The target is a TIL domain-containing protein from Anopheles funestus.

Target sequence: MMNSSQMFLVITILTFTLASVFTEECGPNEQFLECGAKNELTCAVRNIPVDPNDCVAGCFCKPGFLREFEGGTCVTRKECPSLV

Starting antibody Fv, with heavy and light chains each numbered sequentially: VH: QVQLQQSDAELVKPGASVKISCKASGYIFPDDETHWAKQKPEQGLEWIGYIFAYDGETKYNEKFKGKATLTADKSSSTAYMQLNSLTSEDSAVYFCKRGTIYHWGQGTTLTVSS VL: DIQMTQSPASLSVSVGETVTITCRASENVGKSLAWYQQKQGKSPQLLVYAISKLVDGVPSRFSGSGSGTQYSLKINSLQSEDFGSYYCQHDYGDSSTFGGGTRLEIK

Predicted structure:
């Protein structure tokens, strides 16, 4: 009967849908940099020197924005949570 | 080469106001905070506050709220501090400084005398 | 509001001695702690940032340390050019406070 054809169709659909899932866009208020600072400024730590030779490619906050915390979203200084 | 060039010394009378300038060069001025500090003769440093010229965000030491007003002009890369209702207690050297790399202006001496 | 208590307020010491200056923060400031040297009539100059990182060009006889709320600046084998005033500063979050300062004088 037709069990092999149905299995092939299901496998094809699953592989097709998995292939279309991923995009490489930075999140809100982020920009892609080839050489961004490993230790981004955060709401708590916003005034440390940045080593231009210690950098990585990835998504970083746009100018004027800070991480809420390490790995957080990019926010303005007004949007920073209270720390003390 | 980073520089913070402050305006010249001021001699003023009690009750007046003064506006001290701090012109930045050698970096992207709106991307950093500009901080201000006060130092009376033979005394320590007091933090006044900062301005972030990118969006105009300011914070003040509570002691200086109502005394100091911080502004900035992005197009001229210049920060300003206005001090109001001057008394002899305001006689000091005032510094601006860059937040991220801790560069300091040369200081502006304010003398308030009757 | 985070207070910074710096001690001692002054020291009279000789060239070649070792000096330790301390700051205590009223709350944890993370690594947002710096040390400055100020010569009379001059702007402060950064010596140490992030507790223990020396600015390029600062002599290795200077060292910073600390954790929690206690921080220290140590000067080994003091030189004549090291006399002046020293300040700690926190800049944690959106505010800052300087310690009261330490005046280091030649005996």
């Amino acid at each position: 009967m037709m069990n092999s054809s149905q299995m092939f169709l299901v496998i094809t659909i699953l592989t097709f849908t998995l292939a279309s899932v991923f995009t490489e866009e930075c999140g809100p208020n982020e920009q892609f940099l080839e050489c961004g600072a490993k230790n981004e400024l955060t709401c708590a730590v916003r005034n440390i020197p940045v080593d231009p030779n210690d950098c990585v490619a990835g998504c970083f906050c746009k100018p004027g924005f800070l991480r809420e915390f390490e790995g957080g979203t990019c926010v303005t200084r007004k949007e920073c949570p209270s720390l003390v | 080469q980073v520089q913070l060039q402050q305006s010249d010394a001021e001699l003023v009378k009690p009750g007046a106001s003064v506006k001290i300038s701090c012109k930045a060069s050698g970096y992207i001025f709106p991307d950093d905070e500009t901080h201000w500090a006060k130092q009376k003769p033979e005394q320590g440093l007091e933090w006044i506050g900062y301005i972030f010229a990118y969006d105009g965000e300011t914070k003040y030491n509570e002691k200086f709220k109502g005394k100091a007003t911080l502004t900035a002009d992005k197009s001229s890369s210049t920060a300003y501090m206005q001090l109001n209702s001057l008394t002899s207690e305001d006689s000091a050297v005032y510094f601006c400084k860059r937040g991220t790399i801790y560069h300091w202006g040369q200081g502006t001496t304010l003398t308030v005398s009757s | 509001d985070i207070q910074m208590t710096q001690s001692p307020a002054s020291l009279s010491v000789s060239v070649g001695e070792t000096v330790t200056i301390t700051c205590r923060a009223s709350e944890n400031v993370g690594k947002s702690l710096a040390w400055y040297q100020q010569k009379q009539g001059k702007s402060p100059q950064l010596l140490v940032y992030a507790i223990s990182k020396l600015v390029d060009g600062v002599p290795s006889r200077f060292s910073g340390s600390g954790s929690g709320t206690q921080y220290s600046l140590k000067i080994n084998s003091l030189q004549s050019e090291d006399f002046g005033s020293y300040y700690c500063q926190h800049d944690y979050g959106d505010s800052s406070t300087f310690g009261g300062g330490t005046r280091l004088e030649i005996k």

All structures and effects on binding described here are computed estimates, not measurements.

## Trial 1: CDR-L1 and CDR-L3

Light E27I and G93Y bring a predicted gain in complex formation. Light Y93 keeps glycine's backbone hydrogen bond with target A44, adds one to R46, and rests against target C43, A44, P81 and L83. Heavy K59 also reaches target S82 and V84. Since light 27 merely loses a marginal contact, surface buried by the tyrosine is the likelier cause. Both mutations enter the parent sequence.

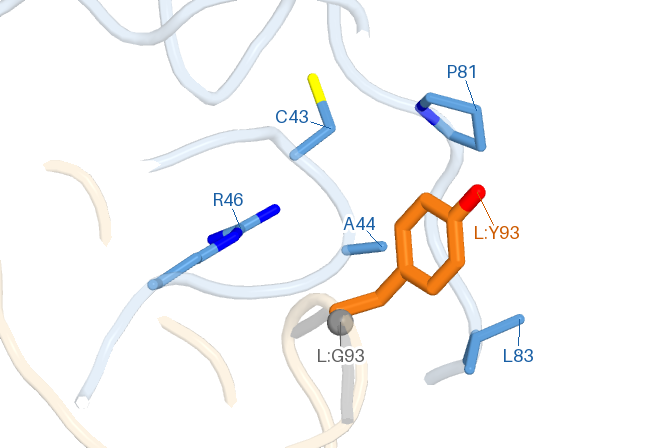
Light G93Y (old side chain gray, new orange) with target C43, A44, R46, P81 and L83 (blue). In every panel, a dashed line is a polar contact in that particular model; the text counts only contacts that most of the models share.

## Trial 2: Light 32 and 94

With light S32D and D94T, the modelled association deteriorates. Light D94 hydrogen-bonds to target S82 and the L83 backbone, whereas threonine only grazes target R46. Light 32 trades its bond to the target A44 backbone for contact with V45, and heavy Y50 and K59 lose hydrogen bonds too. These polar losses probably explain the decline, and the pair is discarded.

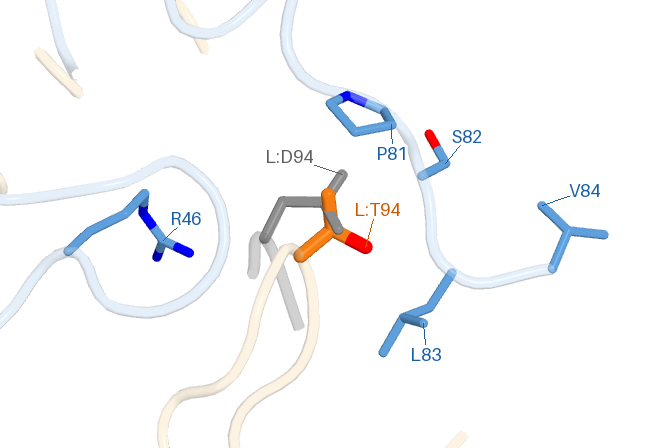
Light D94T with target R46 and P81 to V84.

## Trial 3: Heavy 33 and 50

Heavy E33D and Y50W give no predicted change from the parent sequence. The shorter acid keeps its salt bridge to target R77 but not to R46, and tryptophan lies against R77 instead of bonding to R46. New packing may offset these losses. As after every neutral trial, the parent sequence stands.

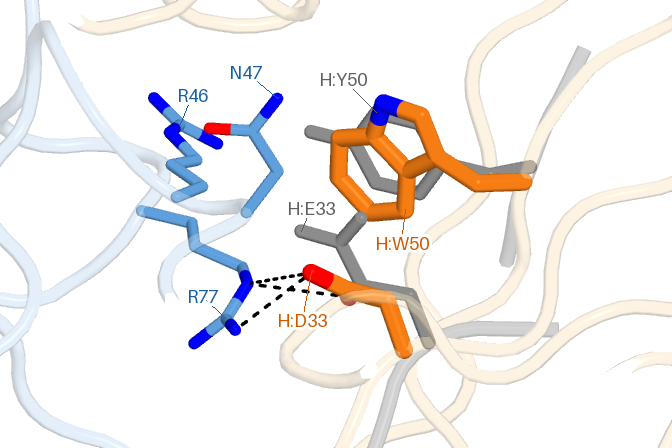
Heavy E33D and Y50W with target R46, N47 and R77.

## Trial 4: Two tyrosines

Once heavy Y54G and light Y49F are made, the binder is expected to grip about as tightly as the parent sequence. Glycine gives up the contacts with target P63 and G64, suggesting that they contribute little. Light F49 still meets target P49, a nonpolar contact that needs no hydroxyl.

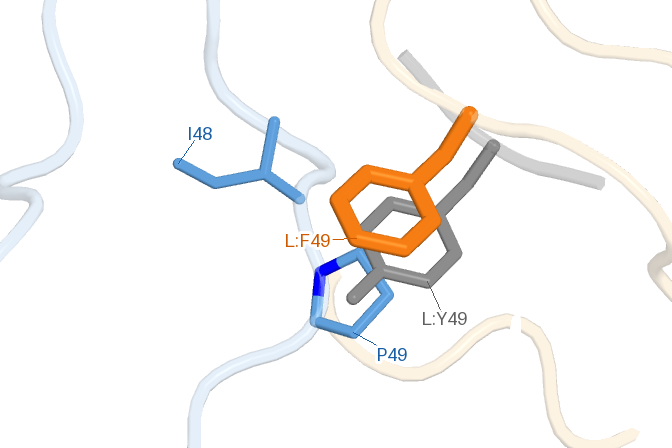
Light Y49F with target I48 and P49.

## Trial 5: CDR-H3 and CDR-L3

Following heavy Y102D and light D91Q, the target is predicted to be bound better. Heavy 102 loses its contacts with target N47 and P49, while light 91 touches N47 as before. Nearby, heavy I101 meets target P49, light K31 meets target V45, and light S32 shifts its hydrogen bonding from target A44 to N47. Removing a charge at light 91 may ease burial, but the contacts do not single out either mutation. Both join the parent sequence.

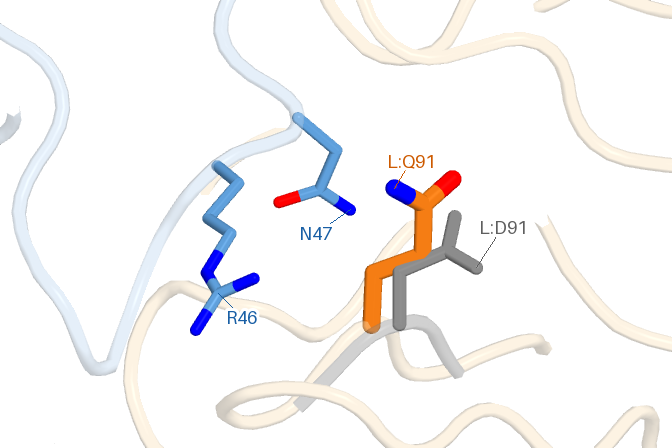
Light D91Q with target R46 and N47.

## Trial 6: The CDR-H2 rings

For heavy F52Y and Y54F, binding is expected to hold. Heavy Y52 adds hydrogen bonds to target R77 and the G64 backbone, while heavy F54 loses one to the target P63 backbone. Both rings keep their packing, and the hydroxyls may be equally well satisfied by water.

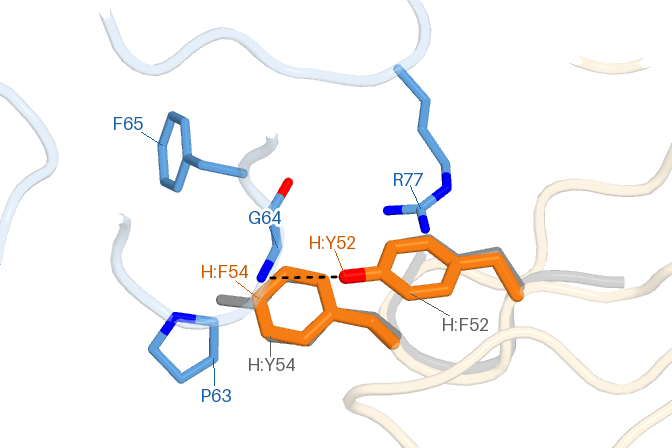
Heavy F52Y and Y54F with target P63, G64, F65 and R77.

## Trial 7: Charges in CDR-H1 and CDR-L1

Heavy D32H and light K31D make no appreciable difference to predicted complex formation. Heavy 32 has no stable partner in either form. Light 31 stays against target V45 but loses its salt bridge to E70, which therefore appears dispensable.

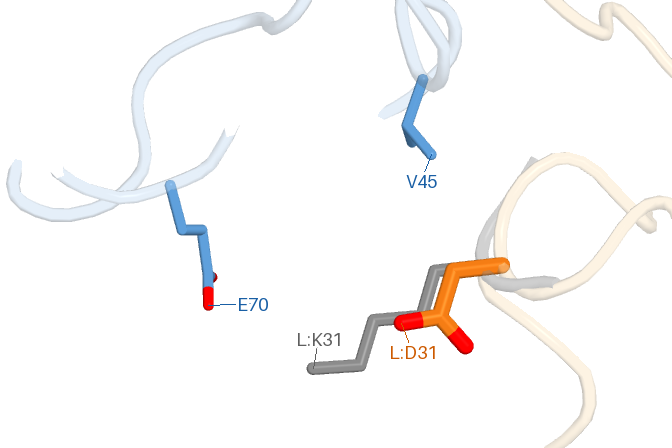
Light K31D with target V45 and E70.

## Trial 8: Heavy 54 and light 31

With heavy Y54F and light K31D, the computed association seems to hold. The hydrogen bond to target P63 and the salt bridge to E70 both disappear, with no new bond to compensate. Packing against target P63, G64 and V45 persists.

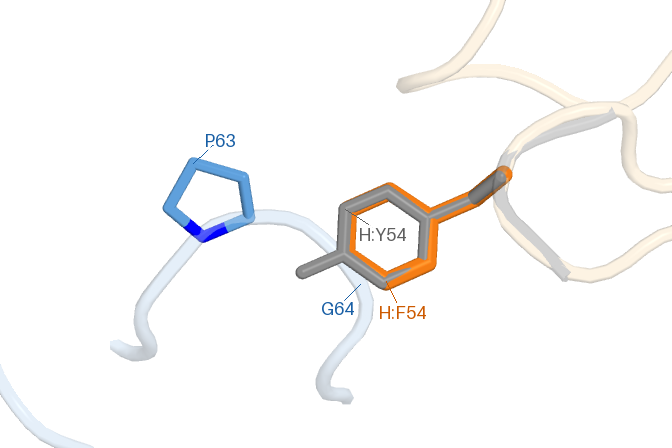
Heavy Y54F with target P63 and G64.

## Trial 9: Heavy 32 and 54

Heavy D32H and Y54F are predicted to match the parent sequence. The histidine finds no lasting contact, and phenylalanine covers target P63 and G64 without the hydrogen bond. Light D56 no longer lies near the like-charged target D51, though with no evident net benefit.

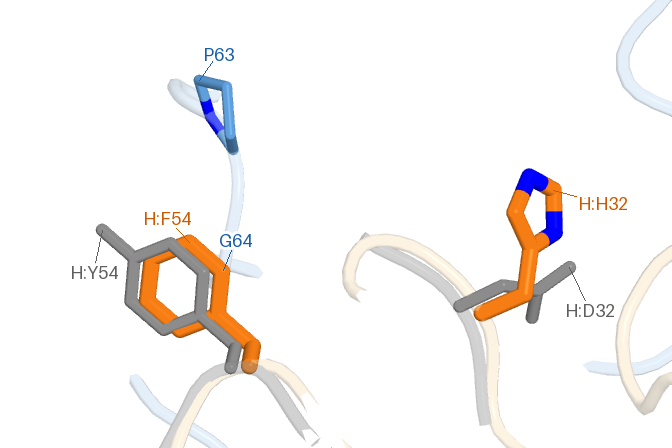
Heavy Y54F and D32H with target P63 and G64.

## Trial 10: Light 49 and 93

Once light Y49N and Y93D are made, the modelled grip loosens. Light N49 keeps target P49 but loses I48. Light D93 retains the backbone hydrogen bonds and gains a salt bridge to target R46, yet gives up packing with C43, A44 and P81. Heavy K59 also releases target S82 and V84. The new ion pair apparently cannot repay the lost aromatic surface, and neither mutation is kept.

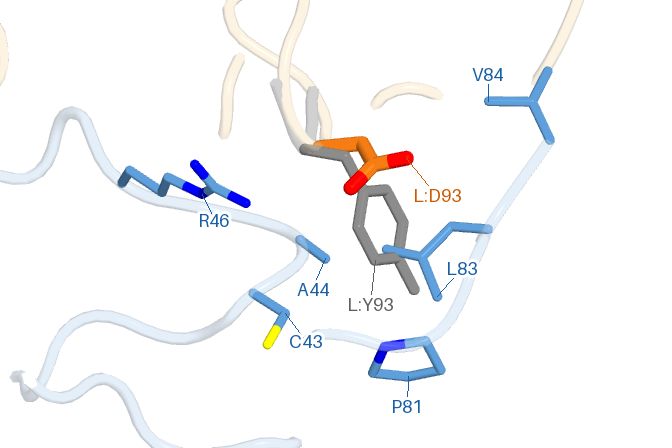
Light Y93D with target C43, A44, R46, P81 and L83.

## Trial 11: Heavy 52 and light 55

Following heavy F52Y and light V55L, the target is predicted to be bound about as well as before. Tyrosine again bonds to target G64 and R77, and the longer leucine reaches target P49, which valine does not. Extra contacts thus need not strengthen predicted binding.

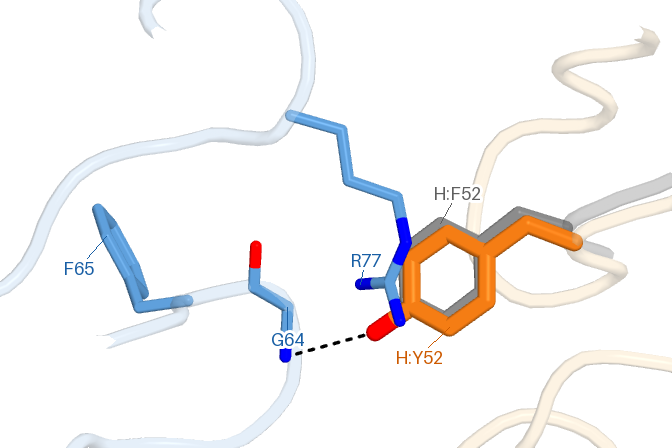
Heavy F52Y with target G64, F65 and R77.

## Trial 12: Heavy 54 and light 95

For heavy Y54F and light S95T, expected binding stays level. The ring remains against target P63 and G64, and threonine touches target L83 as serine does. Both conservative changes preserve packing, which may explain the tolerance.

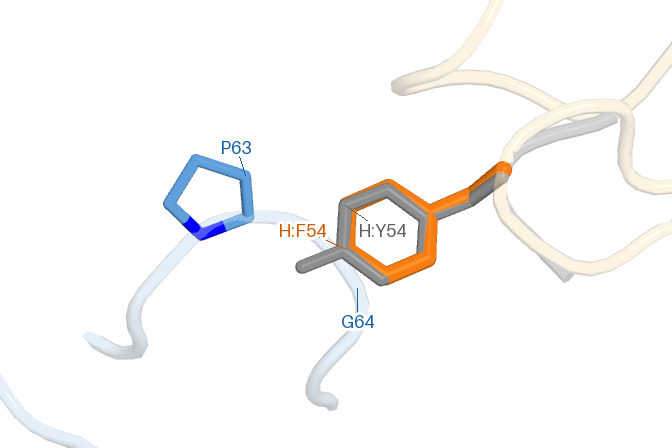
Heavy Y54F beside target P63 and G64.

## Trial 13: Heavy 54 and light 52

Heavy Y54F and light S52D have little consequence for computed complex formation. Phenylalanine again sheds only the bond to target P63. Light 52 makes no consistent contact before or after, so the target presumably feels little of its new charge.

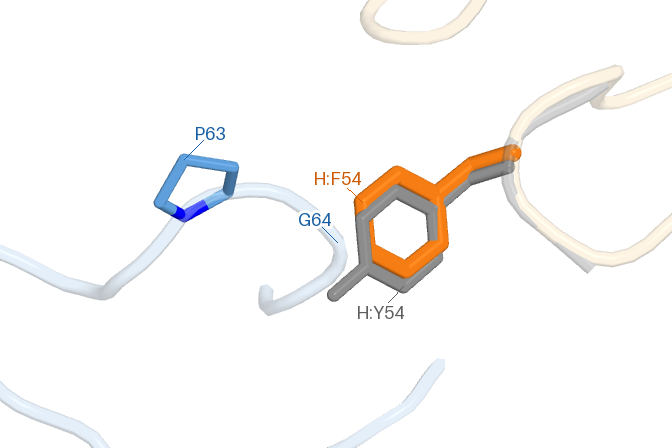
Heavy Y54F near target P63 and G64.

## Trial 14: Aliphatic residues in CDR-L2

With light I51V and V55L, the predicted association appears unchanged. Light 51 remains without a stable partner, while light L55 reaches target P49. Heavy T100 and D102 also touch target V50 and P49, respectively, but more packing along this stretch again seems to add little.

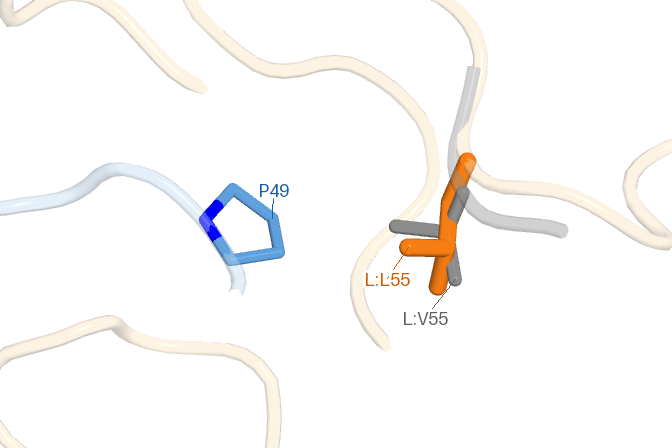
Light V55L with target P49.

## Trial 15: Two reversions in CDR-L3

Light Q91D and Y93G mark a predicted regression from the parent sequence. Light D91 still touches target N47. Glycine preserves the backbone hydrogen bonds but cannot pack against target C43, A44, P81 and L83, and heavy K59 disengages. This supports a role for the ring, although the restored charge may also contribute. The parent sequence is retained.

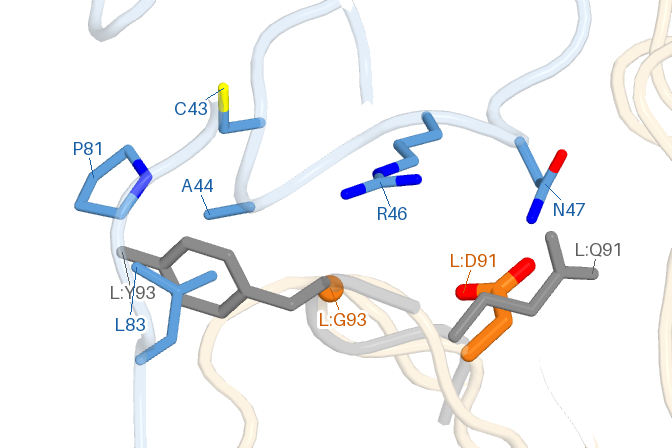
Light Y93G and Q91D with target C43, A44, R46, N47, P81 and L83.

## Trial 16: Two light-chain aspartates

For light D56N and D94W, binding is expected to fall. Asparagine removes a like-charge pairing with target D51. Tryptophan leans on target R46 and C80 but abandons the bonds to S82 and L83, and heavy Y50 and K59 lose their hydrogen bonds. The resemblance to light D94T implicates loss of that aspartate, and the pair is not adopted.

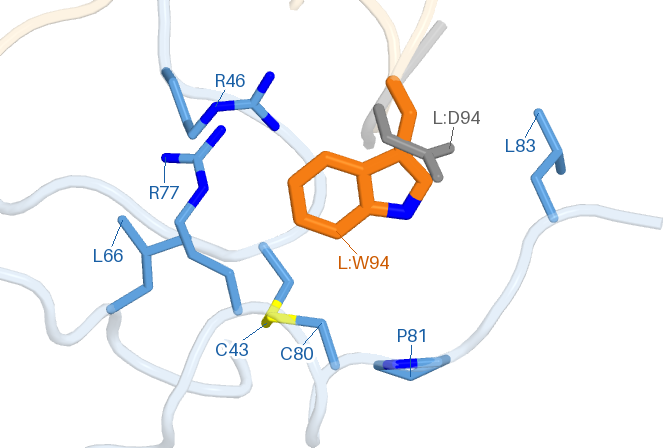
Light D94W with target R46, R77, C80, P81 and L83.

## What the target asks of a binder

The best predicted design is that of trial 5, carrying heavy Y102D and light E27I, D91Q and G93Y.

Final sequence: VH: QVQLQQSDAELVKPGASVKISCKASGYIFPDDETHWAKQKPEQGLEWIGYIFAYDGETKYNEKFKGKATLTADKSSSTAYMQLNSLTSEDSAVYFCKRGTIDHWGQGTTLTVSS VL: DIQMTQSPASLSVSVGETVTITCRASINVGKSLAWYQQKQGKSPQLLVYAISKLVDGVPSRFSGSGSGTQYSLKINSLQSEDFGSYYCQHQYYDSSTFGGGTRLEIK

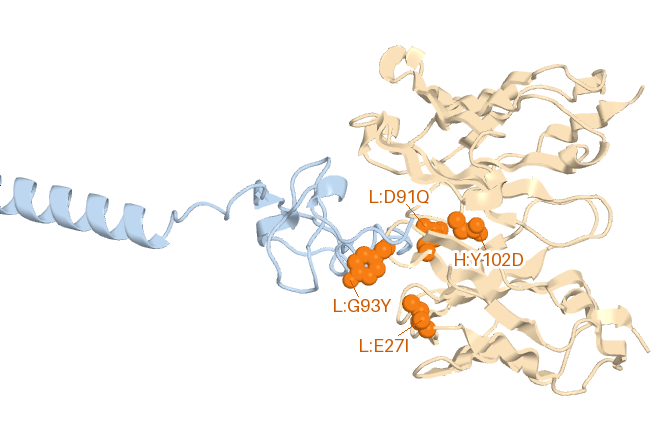
The final complex, with the target pale blue, the binder pale orange and mutated side chains as orange spheres.

The predictions favor an interface centred on CDR-L3: tyrosine at light 93 to cover target C43, A44, P81 and L83, aspartate at light 94 to accept hydrogen bonds from target S82 and L83, and possibly a neutral glutamine at light 91 beside target N47. Every predicted loss replaces light Y93 or D94 and breaks the bond between heavy K59 and target S82. Such replacements are best avoided, although paired mutations leave each attribution an inference.

Around this centre, the favored design keeps an acid at heavy 33 for target R77, aromatic residues at heavy 50 and 52 near target R46 and R77, and a ring at light 49 against target I48 and P49. Heavy 54 and light 31 appear permissive, and neither an added hydroxyl at heavy 52 nor a longer side chain at light 55 brings a predicted gain.